# Mutating a minibinder against a PEP-CTERM protein

The target is a PEP-CTERM protein-sorting domain-containing protein from Pseudomonadota.

Target sequence: MTLKTYAAAAALTIAATQAHATLVNLGDCNGTVGTTCVITSTPPNPVSTNPNNLSLVAWDELQNFVLTEDLRVDRVFDETASFVTTAPGGDFYIKAGTIVSSHYLQWDNDSGLGVDRIQTTISLDSQVFAFITADQNLFNSDYLGLPGLDYADFGNRGLESGDTTVFNGTDVDIDWAATSPGDWTRLITAYSPGGEVPVPAALPLLIGGMGVLGFAGRRRRKA

Starting binder: QQQRFSDDDDDDDDDDKKFLKQLKKLGKTNPKTFKKMRKARIQKAREQQREYAVKQFLKYLKGGSGGMSPEQLQQLLSILARLLAAQ

Here is the predicted structure of the unmutated complex.
């Protein structure tokens, strides 16, 4: 085995490690008879607000994203966390600089008639930070969404009053009822081990070397 | 200087709501332009992330380990590796 062979194997390993889901599991899917709970790697495209599928469909979005601006969210796990501040209208911000992972949840009834219920536990591989349920906050956080996924329908998203969502560490317990088109929500979590990309040993040297070259660019003598 | 997403929004929740209402209206009346604007906004946010992450790492190098644990540093390096590979 040559060094070129090890480098090629390391590159292939990096390409192969993207498969870890940060949505780990959906618990027992209780509620209206026929309700299903699905984690998918191939979400609907475009996303529909009215799929009439009697299903909770969940997928991972961007993982381990460093926020470059405060992220407005509807609910937080801990209002006293050092990276959480208040926002107007009873909302909150997750401060810029926080590393987050994003997940999308679609819940709809089977026909738009009557009341259909879903009760399950959503399990993630890291601490749940926040829940985004309002149309504006969902739209403004779409930069955390999957590249190439068309989040087409803009209005009439989010949870209705009377639904319950309970944060429990790395789990979220939900008990939702739907009587109208589509409930769209986004779960925000901490750094996800499942989304981790192995660090090449040269990367710290490359970034540090770029910094040194920046300092060296101000040389004061003929070289 | 102000980011394009949050220009002049310190305590001005009404201006944010007006902008979002106009954007939702655009999505209904001219969906092609709306999708183009959304795509551009998403691309800009992701490009800014690489610059921000590099700045945070260089700040760590200048100030040593001030306020960043070894675990946090490893997390930041993993994020940088992903962002640079995506170029």
């Amino acid at each position: 085995m040559t060094l070129k062979t090890y480098a090629a194997a390391a590159a292939l390993t990096i390409a192969a490690t993207q498969a870890h889901a940060t949505l780990v599991n959906l618990g027992d899917c209780n509620g209206t008879v026929g309700t299903t709970c699905v984690i998918t790697s191939t979400p609907p495209n475009p996303v529909s607000t009215n799929p009439n599928n009697l299903s909770l469909v969940a997928w991972d979005e961007l993982q381990n994203f460093v926020l470059t601006e405060d992220l407005r969210v509807d609910r937080v796990f801990d209002e006293t966390a050092s990276f959480v501040t208040t926002a107007p209208g009873g909302d909150f911000y997750i401060k810029a600089g926080t590393i987050v992972s994003s997940h999308y949840l679609q819940w709809d009834n089977d026909s738009g008639l009557g009341v259909d219920r879903i009760q399950t536990t959503i399990s993630l591989d890291s601490q749940v930070f926040a829940f985004i349920t309002a149309d504006q906050n969902l739209f403004n956080s779409d930069y955390l969404g999957l590249p190439g996924l068309d989040y087409a329908d803009f209005g009439n998203r989010g949870l209705e009053s009377g639904d319950t969502t309970v944060f429990n560490g790395t789990d979220v317990d939900i008990d939702w009822a739907a009587t109208s088109p589509g409930d769209w929500t986004r779960l925000i979590t901490a750094y996800s081990p499942g989304g981790e990309v192995p660090v090449p040993a040269a990367l710290p040297l490359l970034i540090g070397g770029m910094g040194v070259l920046g300092f060296a660019g101000r040389r004061r003598r003929k070289a | 200087q102000q980011q394009r997403f949050s220009d002049d929004d310190d305590d001005d929740d009404d201006d944010d709501k007006k902008f979002l209402k106009q954007l939702k209206k655009l999505g209904k009346t001219n969906p092609k332009t709306f999708k183009k604007m959304r795509k551009a906004r998403i691309q800009k946010a992701r490009e800014q992330q690489r610059e921000y992450a590099v700045k945070q790492f260089l700040k760590y190098l200048k100030g040593g380990s001030g306020g960043m644990s070894p675990e946090q540093l490893q997390q930041l390096l993993s994020i940088l590796a992903r962002l640079l590979a995506a170029q």

All structures and outcomes here are a structural model's predictions, unverified by measurement.

## Contacts across the binder's helices

Round 1 tries Arg38Tyr/Leu61Glu/Gln72His: a better binder, by prediction. In helix 2, Arg38 forms a salt bridge with target Asp142 but sits near the target's positive Arg157. Tyr38 hydrogen-bonds to Asp142 and lies against target Phe139, Tyr151 and Ala152, plausibly keeping a polar anchor without the repulsion. Glu61 settles against target Gly208, and His72 reaches target Ile99. No mutation can be credited alone; all three enter the template, the best design so far.

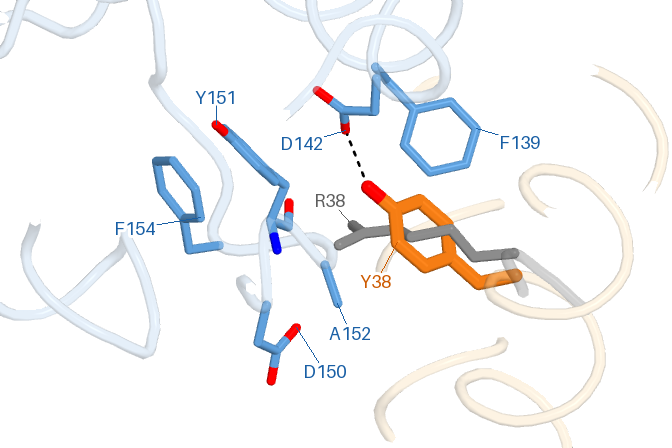
Arg38Tyr, with the old side chain gray, the new one orange, and target residues including Phe139, Asp142 and Tyr151 blue. In every panel, a dashed line is a polar contact in that particular model; the description keeps to bonds found in a majority of the models.

In round 2's Leu23Asn/Lys35Pro/Phe57Leu variant, the predicted hold on the target is far weaker. In the template, Leu23 touches target Phe139, Lys35 pairs with target Asp150, and Phe57 meets target Ile207. The variant cannot be placed reliably and is dropped. Lost hydrophobic surface and a proline within helix 2 are both plausible causes.

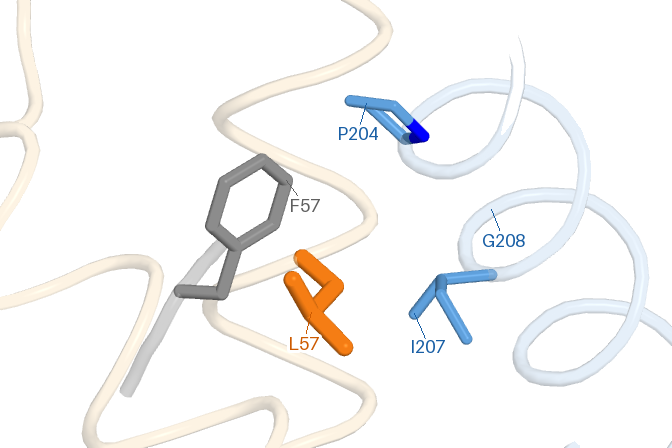
Phe57Leu beside target Pro204, Ile207 and Gly208.

For Lys24Asn/Gln75Met/Ile79His, in round 3, the model expects binding to fall sharply. Lys24 only grazes target Asp135, while in helix 3 Gln75 rests on target Tyr191 and Ile79 on target Asn64 and Ile99. No dependable complex emerges. A polar histidine ring may fit poorly in isoleucine's place, although the other mutations could contribute.

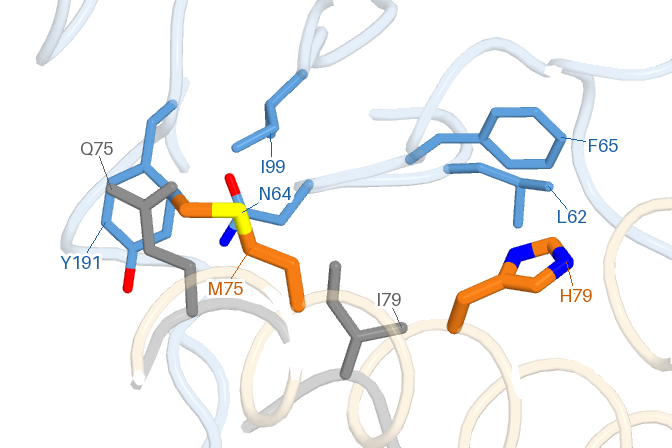
Gln75Met/Ile79His with target Asn64, Ile99 and Tyr191.

Should Ala45Lys/Phe57Lys/Arg82Tyr be made, as in round 4, recognition is predicted to deteriorate severely. Ala45 and Phe57 lie against target Tyr143 and Ile207, largely nonpolar partners that probably suit lysine badly. Arg82 hydrogen-bonds to the target backbone at Gln63 and Asn64, which tyrosine may be unable to reproduce. The variant's placement is uncertain, and the template stands.

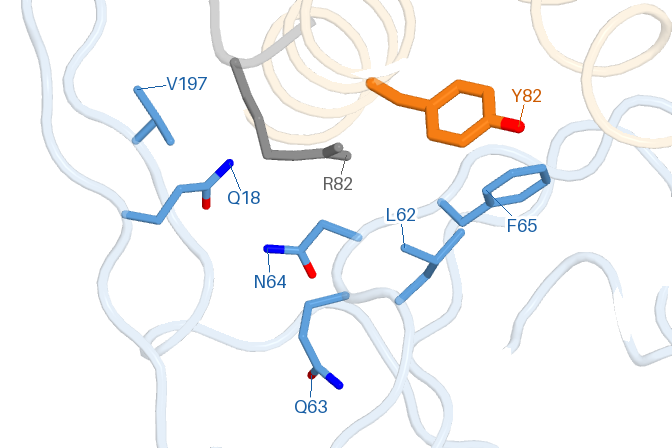
Arg82Tyr, laid onto the template's pose, with target Gln63, Asn64 and Val197.

## Around target residues 139 to 147

Round 5 makes Arg46Ser alone: probably a far worse binder, according to the model. From helix 2, Arg46 lies along target Leu62 and Pro147 and hydrogen-bonds to the backbone of target Tyr143 and Gly145. With serine, no convincing complex is found. The likely reason is reach: arginine supplies both a long stem for packing and a tip rich in hydrogen-bond donors.

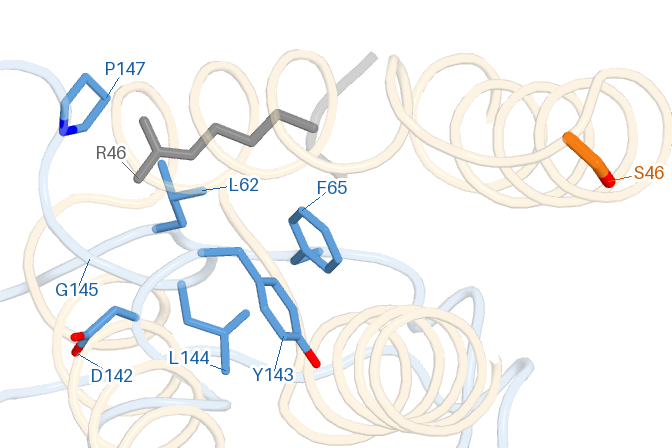
Arg46Ser, laid onto the template's pose, with target Leu62, Tyr143, Gly145 and Pro147.

In the Leu23Pro variant of round 6, the modelled grip is much weaker. Leu23 normally leans on target Phe139, but this variant has no trustworthy placement. Proline lacks the backbone hydrogen a helix needs, so it may distort helix 1 as well as remove a hydrophobic contact.

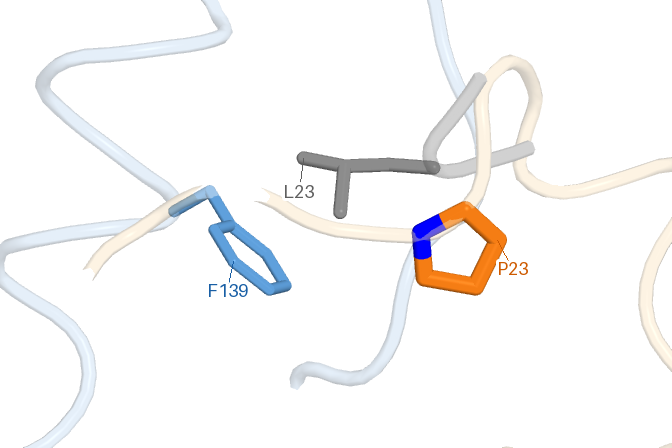
Leu23Pro, laid onto the template's pose, beside target Phe139.

For Arg41Asn, in round 7, binding is expected to drop steeply. Arg41 only brushes target Phe139 and Asn140, and Asn41 makes no lasting contact. The binder shifts, gaining contacts through Leu20 and Gln48 while Arg46 leaves target Leu62, Gln49 leaves target Val66, and Tyr52 leaves target Thr68. Position 41's own contacts do not explain so large a loss.

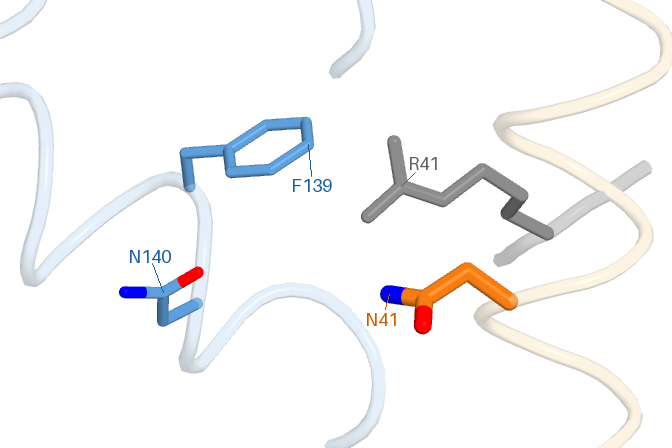
Arg41Asn beside target Phe139 and Asn140.

With Arg46Met/Gln48Glu/Leu58Phe in round 8, computed recognition deteriorates. Met46 keeps none of arginine's contacts, and Phe58 loses leucine's faint touch on target Ile207. Glu48 gains a hydrogen bond to target Thr68, but lies near the like charge of target Glu69. The binder also moves, costing packing at Tyr52 and Phe57. Methionine's lost contacts suggest that length alone is insufficient at position 46.

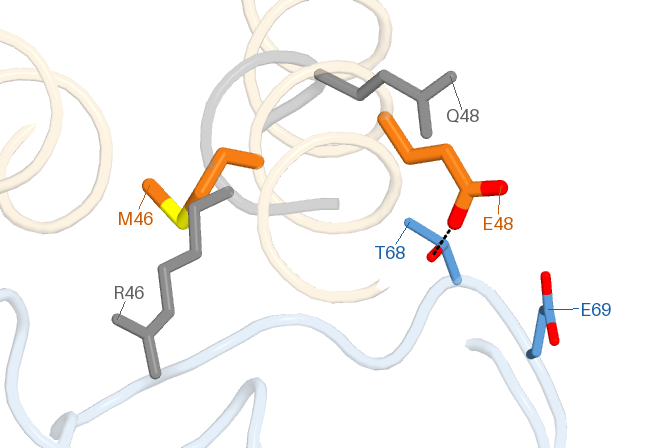
Arg46Met/Gln48Glu, with the old binder laid onto the new pose and target Thr68 and Glu69 drawn.

Round 9 brings Phe34Leu/Arg46Phe/Ser78Arg: a much poorer binder in the model. Leu34 loses target Phe139, and Phe46 retains target Leu62 without the backbone hydrogen bonds. Arg78 rests on target Glu196, giving up serine's hydrogen bonds to target Tyr191 and the Val197 backbone. The binder shifts, and packing apparently cannot replace those polar links. The round 1 template remains.

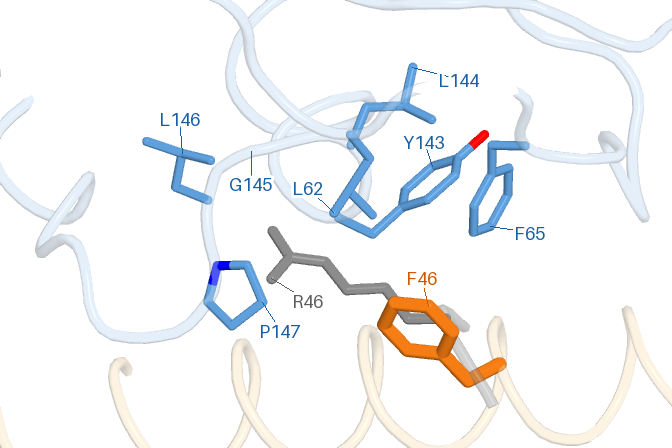
Arg46Phe with target Leu62, Tyr143, Gly145 and Pro147.

## The end of helix 2 and the helix 1 face

In round 10's Glu61Thr variant, the predicted hold is weaker. Glu61, late in helix 2, lies against target Gly208, whereas Thr61 finds no stable partner. As the binder moves, His72 leaves target Ile99 and Leu77 leaves target Pro204. Threonine may be too short to reach, and its branched side chain is less favorable in a helix.

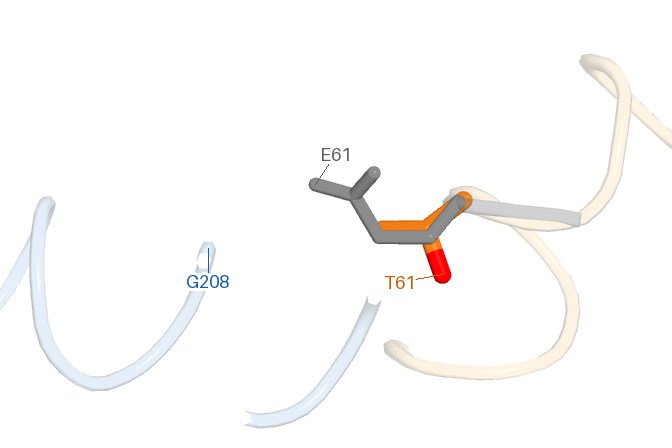
Glu61Thr beside target Gly208.

For Leu20Tyr, in round 11, the model expects binding to rise. Leu20, in helix 1, touches target Gln136. Tyr20 keeps that contact, spreads across target Asp135, Phe139 and Phe154, and hydrogen-bonds to Asp135. A ring with a hydroxyl tip seems well matched to an aromatic patch edged by an acid. Elsewhere, binder Asp13 gains a salt bridge with target Arg72. Tyr20 joins the template.

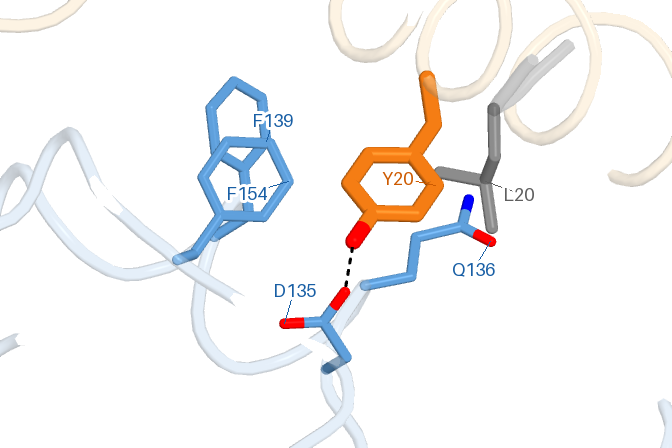
Leu20Tyr, with the old binder laid onto the new pose, among target Asp135, Gln136, Phe139 and Phe154.

Should Phe5Met/Asp16Phe/Arg82Gln be made, as in round 12, recognition is expected to decline. Met5 loses target Asp70, while Phe16 trades a backbone hydrogen bond with target Gln136 for packing against target Arg72, Gln136 and Asn140. Gln82 abandons arginine's contacts with target Gln63, Asn64 and Val197. The shifted binder also loses its Asp13 salt bridge. These losses probably outweigh the new packing, and the variant is set aside.

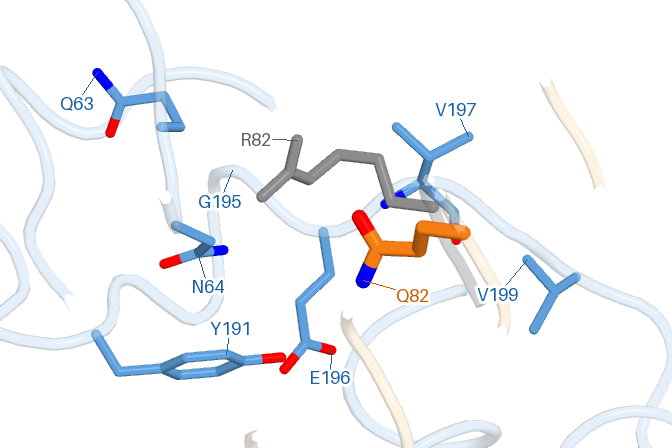
Arg82Gln with target Gln63, Asn64 and Val197.

## The target strand around Val66

Round 13 tries Gln49Glu/Ile79Val/Ala86Glu: likely a better binder, the model suggests. Like glutamine, Glu49 lies against target Phe65 and Val66 and hydrogen-bonds to the Val66 backbone. Val79 keeps target Asn64 and Ile99 and adds Val66, while position 86 still has no regular partner. Binder Ser78 gains packing against target Tyr191, but Leu80 leaves target Ile207 and Arg82 loses its bond to target Gln63. These mixed changes do not clearly explain the gain. All three mutations enter the template.

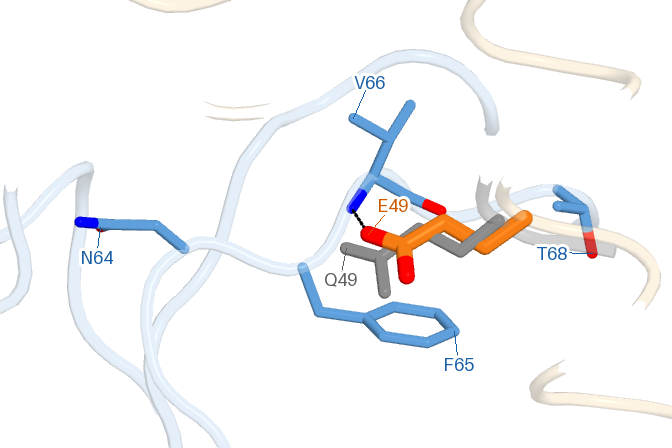
Gln49Glu with target Asn64, Phe65, Val66 and Thr68.

In round 14's Glu49Tyr/His72Ile/Leu76Gly variant, the computed hold is far weaker. Tyr49 still covers target Phe65 and Val66 but lacks the backbone hydrogen bond. Ile72 and Gly76 lose light contacts around target Ile99, and glycine may loosen helix 3. The binder shifts, breaking the bond from its Tyr52 to the backbone of target Gly97.

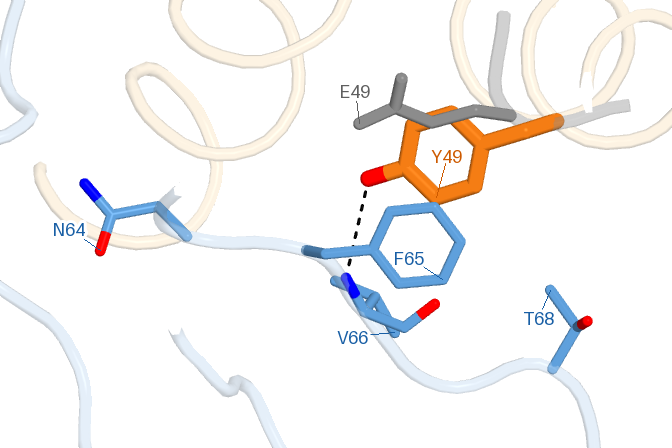
Glu49Tyr with target Asn64, Phe65, Val66 and Thr68.

For Ile42Leu/Glu49Ala/Tyr52Met, in round 15, the model expects binding to fall a long way. Leu42 preserves contact with target Asp142 and Tyr143. Ala49 keeps target Phe65 but loses Val66, and Met52 keeps target Val66 and Thr68 but loses Gly97. The hydrogen bonds from positions 49 and 52 to the target backbone disappear, a plausible cause, though binder Asp13 and Asp16 also lose contacts.

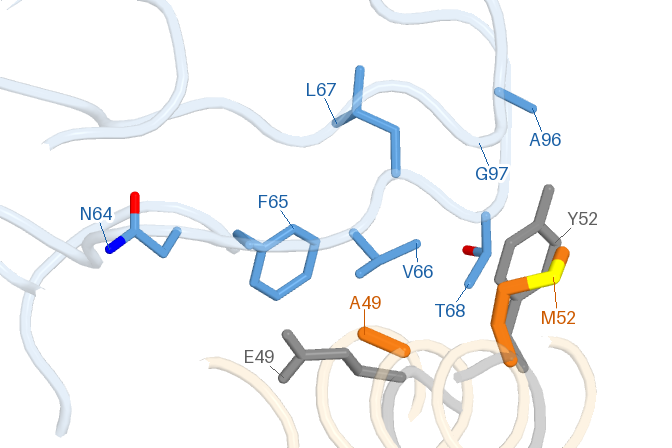
Glu49Ala/Tyr52Met with target Phe65, Val66, Thr68 and Gly97.

With Ala45Leu/Arg46Asn/Arg82Met in round 16, predicted recognition deteriorates greatly. Leucine may crowd target Tyr143, where Ala45 fits, and the other mutations remove arginines that bond to the target backbone at Tyr143, Gly145 and Asn64. The model cannot settle on a placement, so these explanations remain inferences. The template is unchanged.

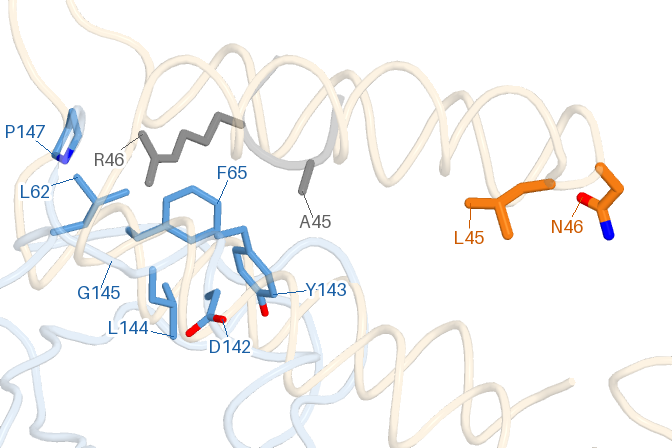
Ala45Leu/Arg46Asn, laid onto the template's pose, with target Leu62, Tyr143, Gly145 and Pro147.

## The whole interface

The best design is the round 13 template, which carries Leu20Tyr/Arg38Tyr/Gln49Glu/Leu61Glu/Gln72His/Ile79Val/Ala86Glu. It is predicted to bind far better than the start, with a confidently modelled interface.

Final binder: QQQRFSDDDDDDDDDDKKFYKQLKKLGKTNPKTFKKMYKARIQKAREQEREYAVKQFLKYEKGGSGGMSPEHLQQLLSVLARLLAEQ

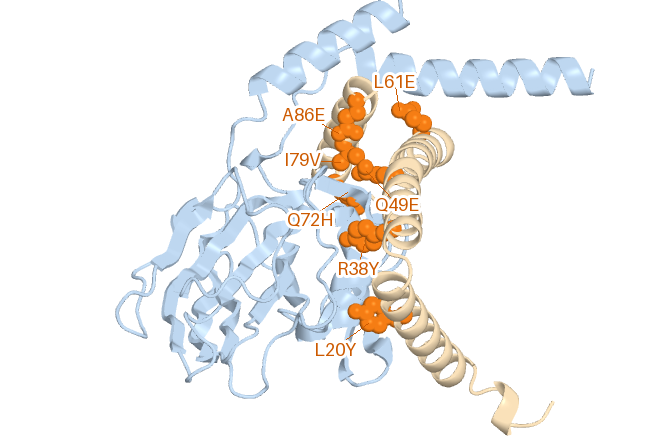
The final complex, with the target pale blue, the binder pale orange, and side chains that differ from the start as orange spheres.

The predictions favor a binder that surrounds target Phe139 with aromatic and hydrophobic side chains: Tyr20, Leu23, Phe34 and Tyr38. The tyrosines also hydrogen-bond to target Asp135 and Asp142, although only Tyr20's benefit is shown in isolation. Nearby, binder Ile42 and the small Ala45 fit against target Tyr143.

They also favor side chains that hydrogen-bond to the target's backbone. Arg46 is the clearest case, since every variant replacing it fares worse. Glutamate or glutamine at 49, Tyr52, Ser78 and Arg82 appear to serve similarly, on evidence from combined mutations. Binder Phe57, Leu77 and a branched aliphatic residue at 79 supply further nonpolar packing, while Asp13 and Lys35 pair with opposite charges on the target.

The model disfavors proline at 23, asparagine at 41 and threonine at 61, the latter two showing that lightly contacting positions can still matter. Less directly, it argues against putting lysine on nonpolar contacts, introducing glycine or proline into helices, and giving up hydrogen bonds to the target backbone for packing alone.